# Fitting a minibinder to a charged helical surface

How does a small protein grip helices crowded with lysine and arginine, with a few aromatic rings among them? Charged groups are already comfortable in water, so a binder must repay them for the water it displaces. Our target is an LTXXQ motif family protein from Flavobacteriaceae, and our binder has 93 residues.

Target sequence: MKKIIFTCLLLIGFATTSFAQSDKIKEIATEKVEELNAQIIKGDASAALTDAQKEEIATIHINRIKEYRKAKKSGSSDEELKAVNKKYFKQIFSEVLTKEQRLANKAGKDK

Starting binder: EEFEVFSSEDVKKLYELASFGDFDVIAYDSNGKELDADDYYIFFEELDGDHGLTVFAENDESLSVTFIPRDNPNIEFKVIVDKKDNYIITRLR

A model of the two together, with the target as the first chain:
Amino acid sequence: MKKIIFTCLLLIGFATTSFAQSDKIKEIATEKVEELNAQIIKGDASAALTDAQKEEIATIHINRIKEYRKAKKSGSSDEELKAVNKKYFKQIFSEVLTKEQRLANKAGKDK
Amino acid sequence: EEFEVFSSEDVKKLYELASFGDFDVIAYDSNGKELDADDYYIFFEELDGDHGLTVFAENDESLSVTFIPRDNPNIEFKVIVDKKDNYIITRLR
């Protein structure tokens, strides 16, 4: 009886903590995608991200945030943290965005 | 001027000015030739209270980026990034 109750409380506690942390990372990633899309739209409304691109960029940001936080906890230097960001930003801009979307993003800064 | 140590607050201010259109931006390759908009990348990023600046050329060569505030174009900030991603940030004026 006590072993079963203790195990259930631990599993619920761990699952709840893991779920809450995962949801927060997904929330941050979604915000980064929407910020990028808003700036692209400012530059060229026809260049808005597709739903497939939004999902792909959100996944890249989730992986970026996890790697960045792990590197920081391990005592990585500022140069190493910049390298993490560069890797994932390059993936987004060179592999996911079209040329038109990259140019729209820069044009959106001017508006 | 180039020997000033920039705090995270200085990067945050550059982030606000550059990300919200308070700068004109001009980028140059190592030979002083102006880069086209599709040849370089600038990211100001905030994560967990850390403010970061990431600048690189498409070809991963050295570059410099000049930020010129629109409300006072006699002031310039210059960011120089070498092949090893070492940054020098200076105020030119």
């Amino acid at each position: 009886m006590k072993k079963i109750i203790f195990t259930c409380l631990l599993l619920i506690g761990f699952a709840t903590t893991s779920f809450a942390q995962s949801d927060k990372i997904k929330e941050i990633a979604t915000e980064k995608v929407e910020e990028l899309n808003a700036q692209i739209i400012k530059g060229d409304a026809s260049a808005a991200l597709t739903d497939a691109q939004k999902e792909e960029i959100a996944t890249i940001h989730i992986n970026r945030i996890k790697e960045y936080r792990k590197a920081k906890k391990s005592g990585s230097s500022d140069e190493e943290l910049k390298a993490v960001n560069k890797k994932y930003f390059k993936q987004i801009f060179s592999e996911v965005l079209t040329k038109e979307q990259r140019l729209a993003n820069k044009a959106g800064k001017d508006k | 001027e180039e020997f000033e140590v920039f705090s995270s607050e200085d990067v945050k201010k550059l982030y606000e000015l550059a990300s919200f259109g308070d700068f004109d931006v001009i980028a140059y390759d190592s030979n002083g030739k102006e880069l086209d908009a599709d040849d370089y990348y600038i990211f100001f990023e905030e994560l967990d209270g850390d403010h970061g600046l990431t600048v690189f050329a498409e070809n991963d060569e050295s570059l410099s980026v000049t930020f010129i505030p629109r409300d006072n174009p006699n002031i310039e900030f210059k960011v120089i990034v070498d092949k090893k991603d070492n940054y020098i940030i200076t105020r030119l004026r």

All structures and outcomes here come from computation, not from experiment. Each round mutates the baseline, the best binder so far.

## Round 1

Problem: Is Y40K with L47Q a predicted improvement or a regression in binding?

Solution: A large regression. In the baseline, binder Tyr40 lies against target Lys106, and Leu47 against the target's Ile65 and Tyr68. The variant cannot be placed reliably. Charge repulsion and lost hydrophobic contact are both plausible causes.

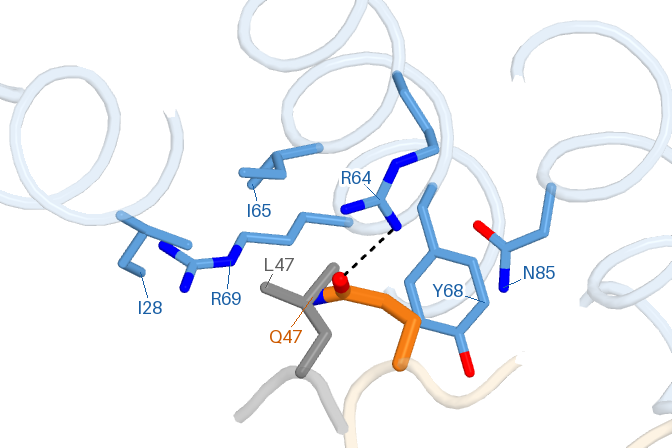
L47Q near target Ile65 and Tyr68, with the old side chain gray, the new one orange and target residues blue. In every panel, a dashed line is a polar contact in that particular model; a bond that most other predictions lack is treated as absent in the text.

## Round 2

Problem: What verdict would you give E45A with E46Q?

Solution: Unfavourable; predicted binding goes down. Alanine still touches target Phe89 but gives up salt bridges to target Lys32 and Arg64, the likely cost. Binder position 46 keeps its backbone hydrogen bond to Lys32.

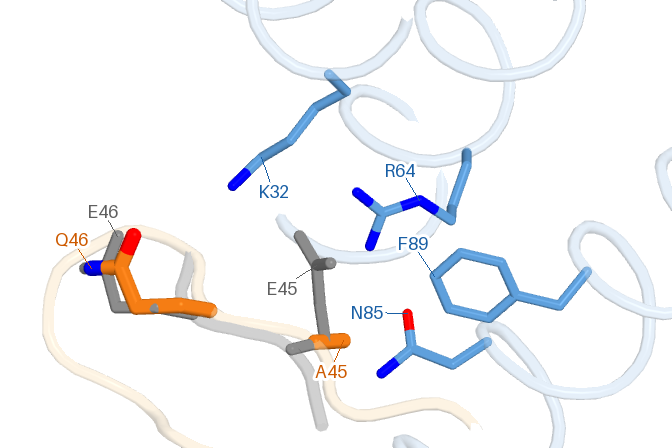
E45A and E46Q beside target Lys32, Arg64 and Phe89.

## Round 3

Problem: If we make T54Y and Y87Q, do we lose affinity?

Solution: Yes, predicted affinity falls sharply. Binder Thr54 normally rests on target Lys86 and Phe89, and Tyr87 on target Lys82. No dependable complex emerges, so we cannot assign the damage.

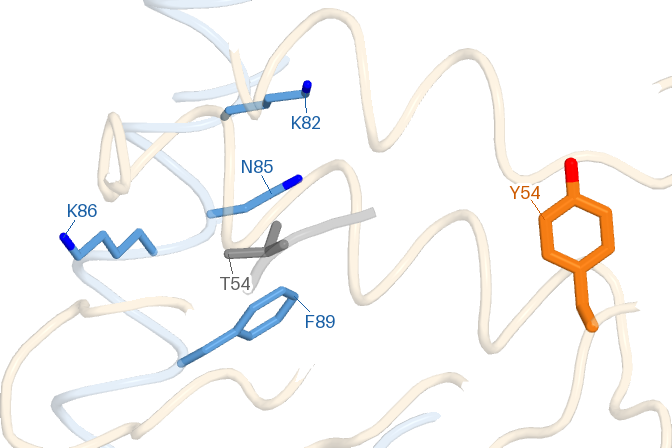
T54Y, laid onto the baseline pose, near target Lys86 and Phe89.

## Round 4

Problem: Should A37E with F56L bind worse than the baseline?

Solution: Yes, it is predicted to bind worse. Binder Glu37 retains the backbone hydrogen bond to target Lys106, and Leu56 adds target Phe89 to its Lys86 and Lys90 contacts. The cost may lie elsewhere: binder Asp38 and Asp60 lose salt bridges to target Arg102 and Lys86, respectively.

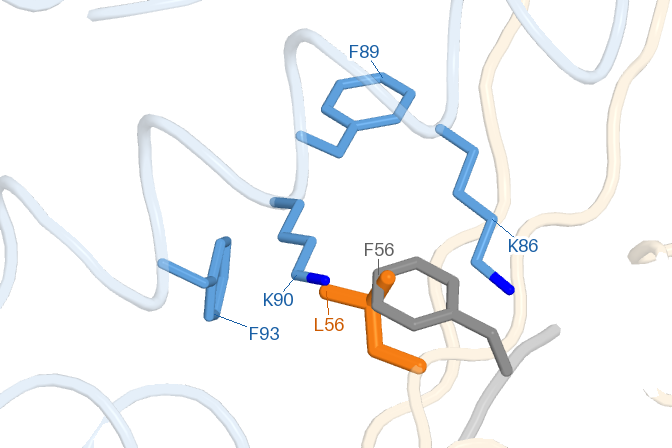
F56L among target Lys86, Phe89, Lys90 and Phe93.

## Round 5

Problem: Would you expect T54W with Y87R to help the binder engage?

Solution: No, it is expected to hinder engagement severely. Changing the partners of target Lys82, Lys86 and Phe89 again leaves no trustworthy pose. Arginine near Lys82 may be repelled, though tryptophan's bulk could also matter.

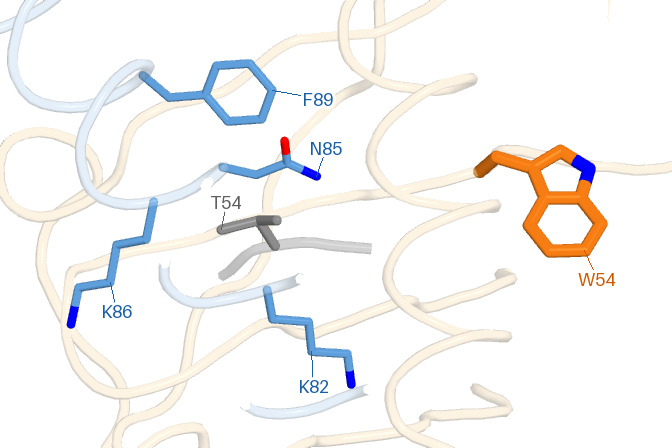
T54W, laid onto the baseline pose, near target Asn85 and Phe89.

## Round 6

Problem: Does D50Y with Y87E advance modelled binding or set it back?

Solution: It is a large setback. Binder Asp50 hydrogen-bonds to target Tyr68 and pairs with target Lys72, a salt bridge tyrosine cannot make. The ring against target Lys82 also goes. Without a credible pose, either loss could be responsible.

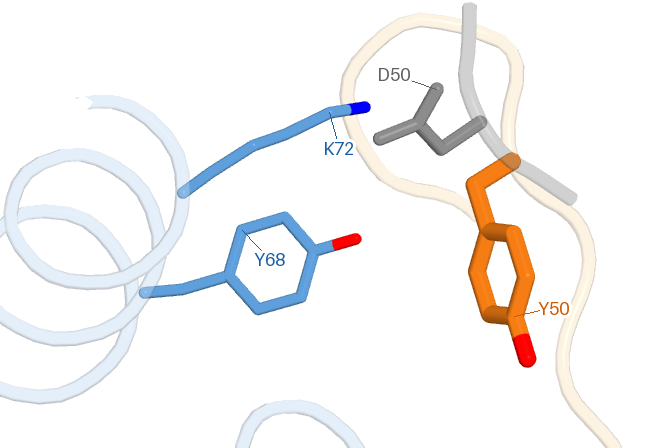
D50Y beside target Tyr68 and Lys72.

## Round 7

Problem: How would you judge E45D with D48N?

Solution: Neutral; predicted binding is flat, and the baseline stays. The binder's shorter Asp45 still reaches target Lys32 and Arg64. Its Asn48 trades a salt bridge with target Arg69 for contact with target Tyr68, and added packing by binder Asp50 and Phe56 may compensate.

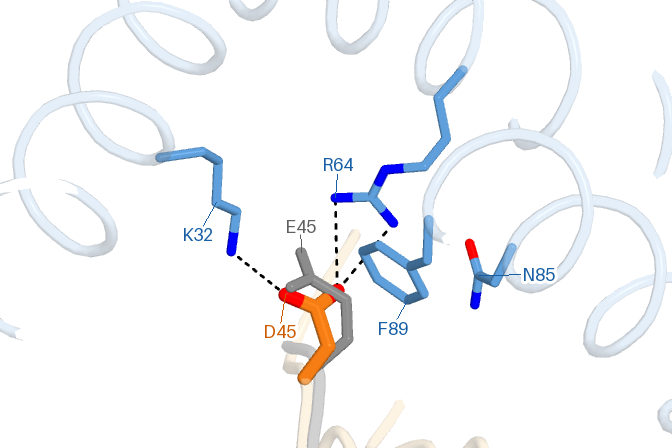
E45D beside target Lys32, Arg64 and Phe89.

## Round 8

Problem: Do D38R and E46Q cost us affinity?

Solution: Yes, computed affinity falls. Binder position 38 swaps its salt bridge with target Arg102 for one with target Asp110, but brings positive charge near target Lys106. Binder Arg70 loses its own bridge to Asp110, and Gln46 no longer holds target Lys32.

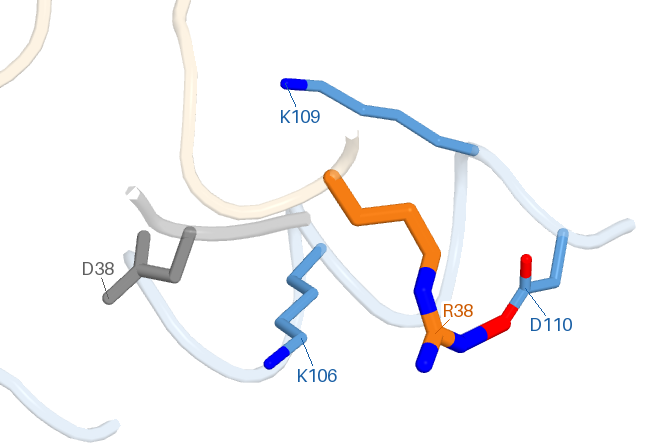
D38R near target Lys106 and Asp110, with the old binder laid onto the new pose.

## Round 9

Problem: Should we expect weaker binding from D60Y with R70I?

Solution: Yes, the prediction is weaker than the baseline. Binder position 60 loses its salt bridges to target Lys86 and Lys90, while Ile70 only grazes target Asp110, the former partner of arginine. The binder shifts, suggesting that these charges help position it.

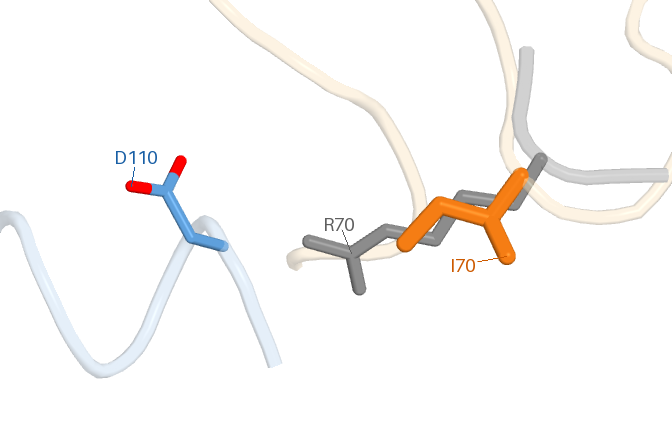
R70I near target Asp110, with the old binder laid onto the new pose.

## Round 10

Problem: Would A18Q with T54W help engagement?

Solution: No, modelled engagement suffers. Binder Gln18 merely brushes target Lys109. Binder Trp54 finds room against target Lys82, Asn85 and Phe89 but leaves Lys86, which also loses its bridge to binder Asp60. A large ring can fit here, though perhaps at its neighbours' expense.

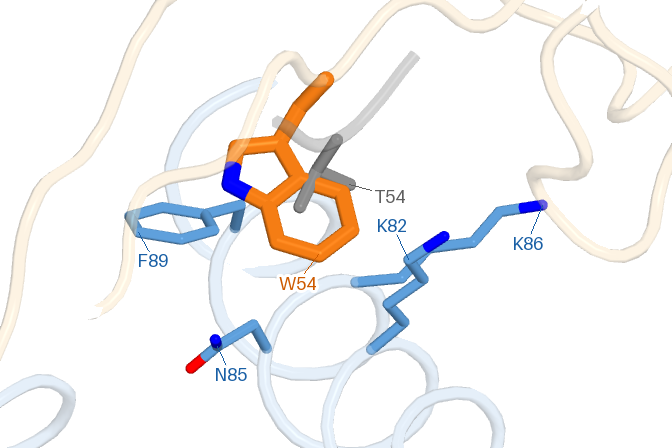
T54W among target Lys82, Asn85, Lys86 and Phe89.

## Round 11

Problem: Is E46D with D60Q an improvement or a regression in predicted binding?

Solution: A regression. Binder Asp46 preserves the backbone hydrogen bond to target Lys32, but neutral Gln60 lets go of target Lys86 and Lys90. Together with round 9, this suggests that the charge at position 60 matters.

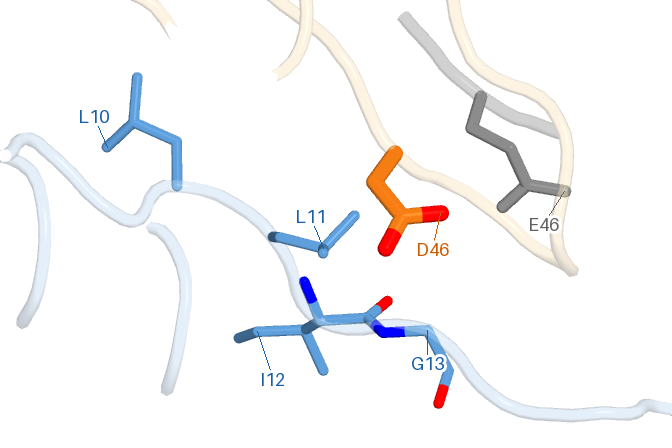
E46D with target Leu10, Leu11, Ile12 and Gly13, the old binder laid onto the new pose.

## Round 12

Problem: What is your verdict on Y41F with G52N?

Solution: Favourable; predicted binding goes up, and both mutations enter the baseline. Binder Phe41 touches target Phe93 and Arg102, as tyrosine does. Where glycine offers no lasting contact, binder Asn52 leans on target Tyr68 and hydrogen-bonds to it. That is an appealing explanation, but neither mutation is tested alone.

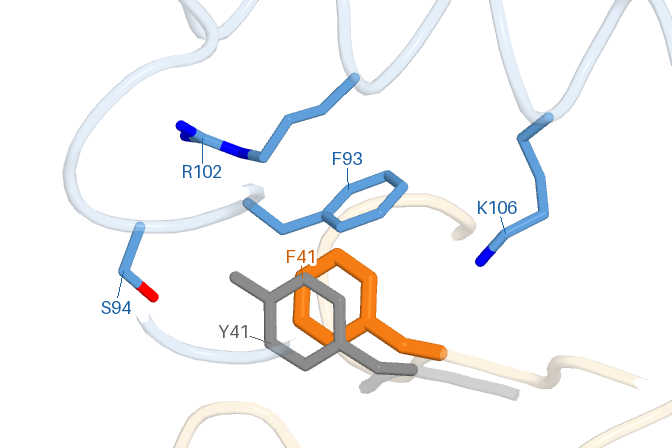
Y41F beside target Phe93 and Arg102.

## Round 13

Problem: If we make F43Q and K84D, does affinity drop?

Solution: No, predicted affinity rises, and we carry both forward. Binder Gln43 keeps target Phe89 but releases Phe93, while position 84 loses a marginal contact with target Glu79. These losses hardly explain the gain, though a new backbone hydrogen bond between binder Ile42 and target Lys109 may contribute.

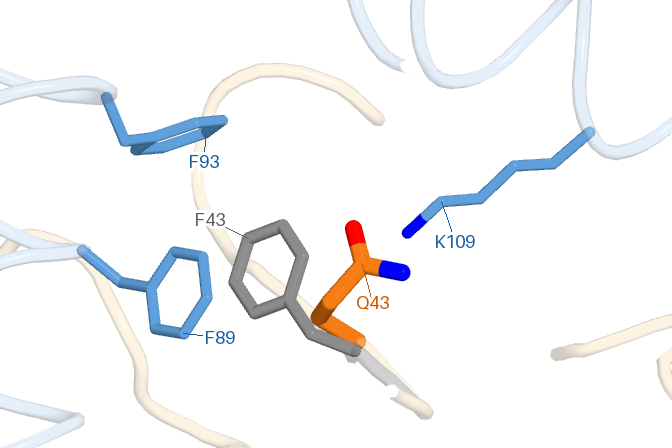
F43Q near target Phe89, Phe93 and Lys109.

## Round 14

Problem: Should D38F with Y40R bind less well than the baseline?

Solution: Yes, far less well, by prediction. Binder Phe38 keeps target Lys99 and exchanges Leu103 for Arg102. Binder Arg40 replaces a ring resting on target Lys106 with a like charge, and the pose moves. Repulsion would also fit the result with Y40K.

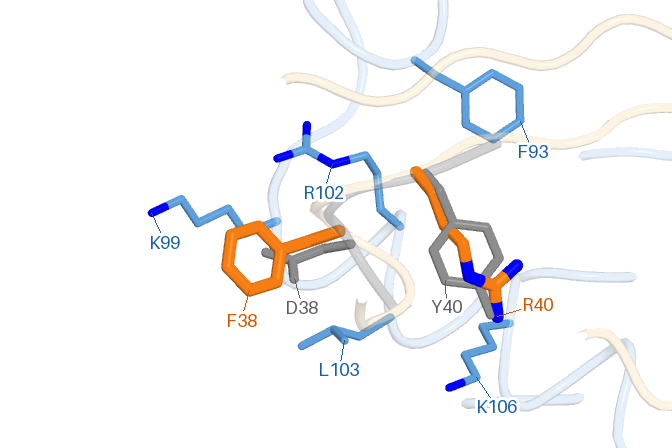
D38F and Y40R near target Lys99, Arg102 and Lys106.

## Round 15

Problem: Do you expect F6H with I42V to aid engagement?

Solution: Yes, the pair is predicted to help, and it joins the baseline. Binder His6 turns simple packing against target Glu79 into a hydrogen bond, plausibly a better match for a carboxylate. Binder Val42 keeps the backbone bond to target Lys109. Other backbone bonds rearrange too, so the credit is uncertain.

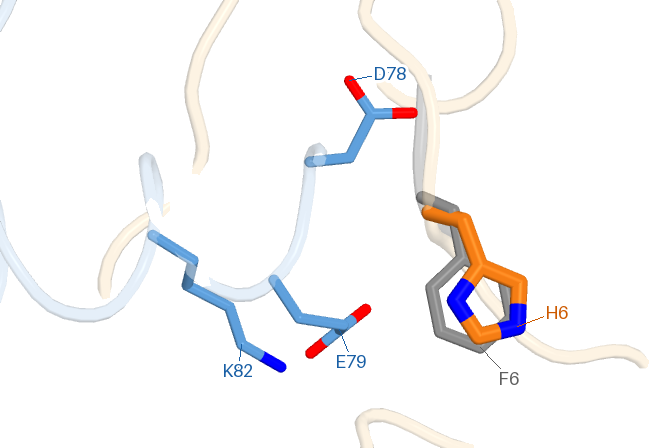
F6H beside target Asp78, Glu79 and Lys82.

## Round 16

Problem: Is D10Y with S19K a step forward or back for predicted binding?

Solution: A step back. Neither position steadily touches the target before or after, so direct contacts do not explain it.

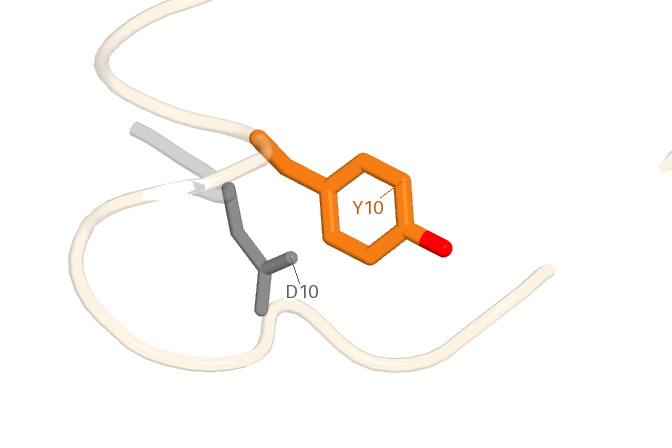
D10Y, with no target residue close enough to draw.

## What this target asks of a binder

The best design comes from round 15. It carries F6H, Y41F, I42V, F43Q, G52N and K84D, and is predicted to bind far better than the start.

Final binder: EEFEVHSSEDVKKLYELASFGDFDVIAYDSNGKELDADDYFVQFEELDGDHNLTVFAENDESLSVTFIPRDNPNIEFKVIVDKDDNYIITRLR

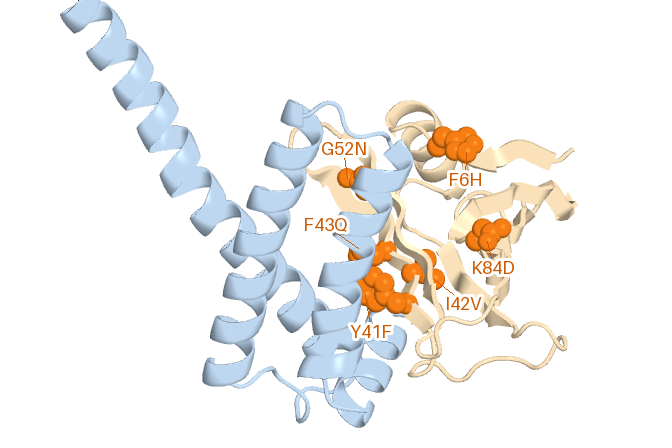
The final complex, with the target pale blue, the binder pale orange and side chains that differ from the start as orange spheres.

The predictions favour acidic binder residues facing the target's positive charges: position 45 against Lys32 and Arg64, Asp50 against Lys72, and Asp60 against Lys86 and Lys90. Either acid appears to serve at 45, while the charge at 48 seems dispensable.

Among these charges, the favoured design sets hydrophobic side chains from its strands against the helices, with Phe41 and Phe56 on target Phe89 and Phe93, and Leu47 on target Ile65 and Tyr68. It keeps a compact Thr54 and tyrosines at 40 and 87, and offers hydrogen bonds from Asn52 to target Tyr68 and from His6 to target Glu79.

Because the mutations come in pairs, each preference remains an inference. With that caution, the predictions argue against positive charge at binder positions 38 and 40, large rings at 54, and removal of the acids at 45, 50 or 60.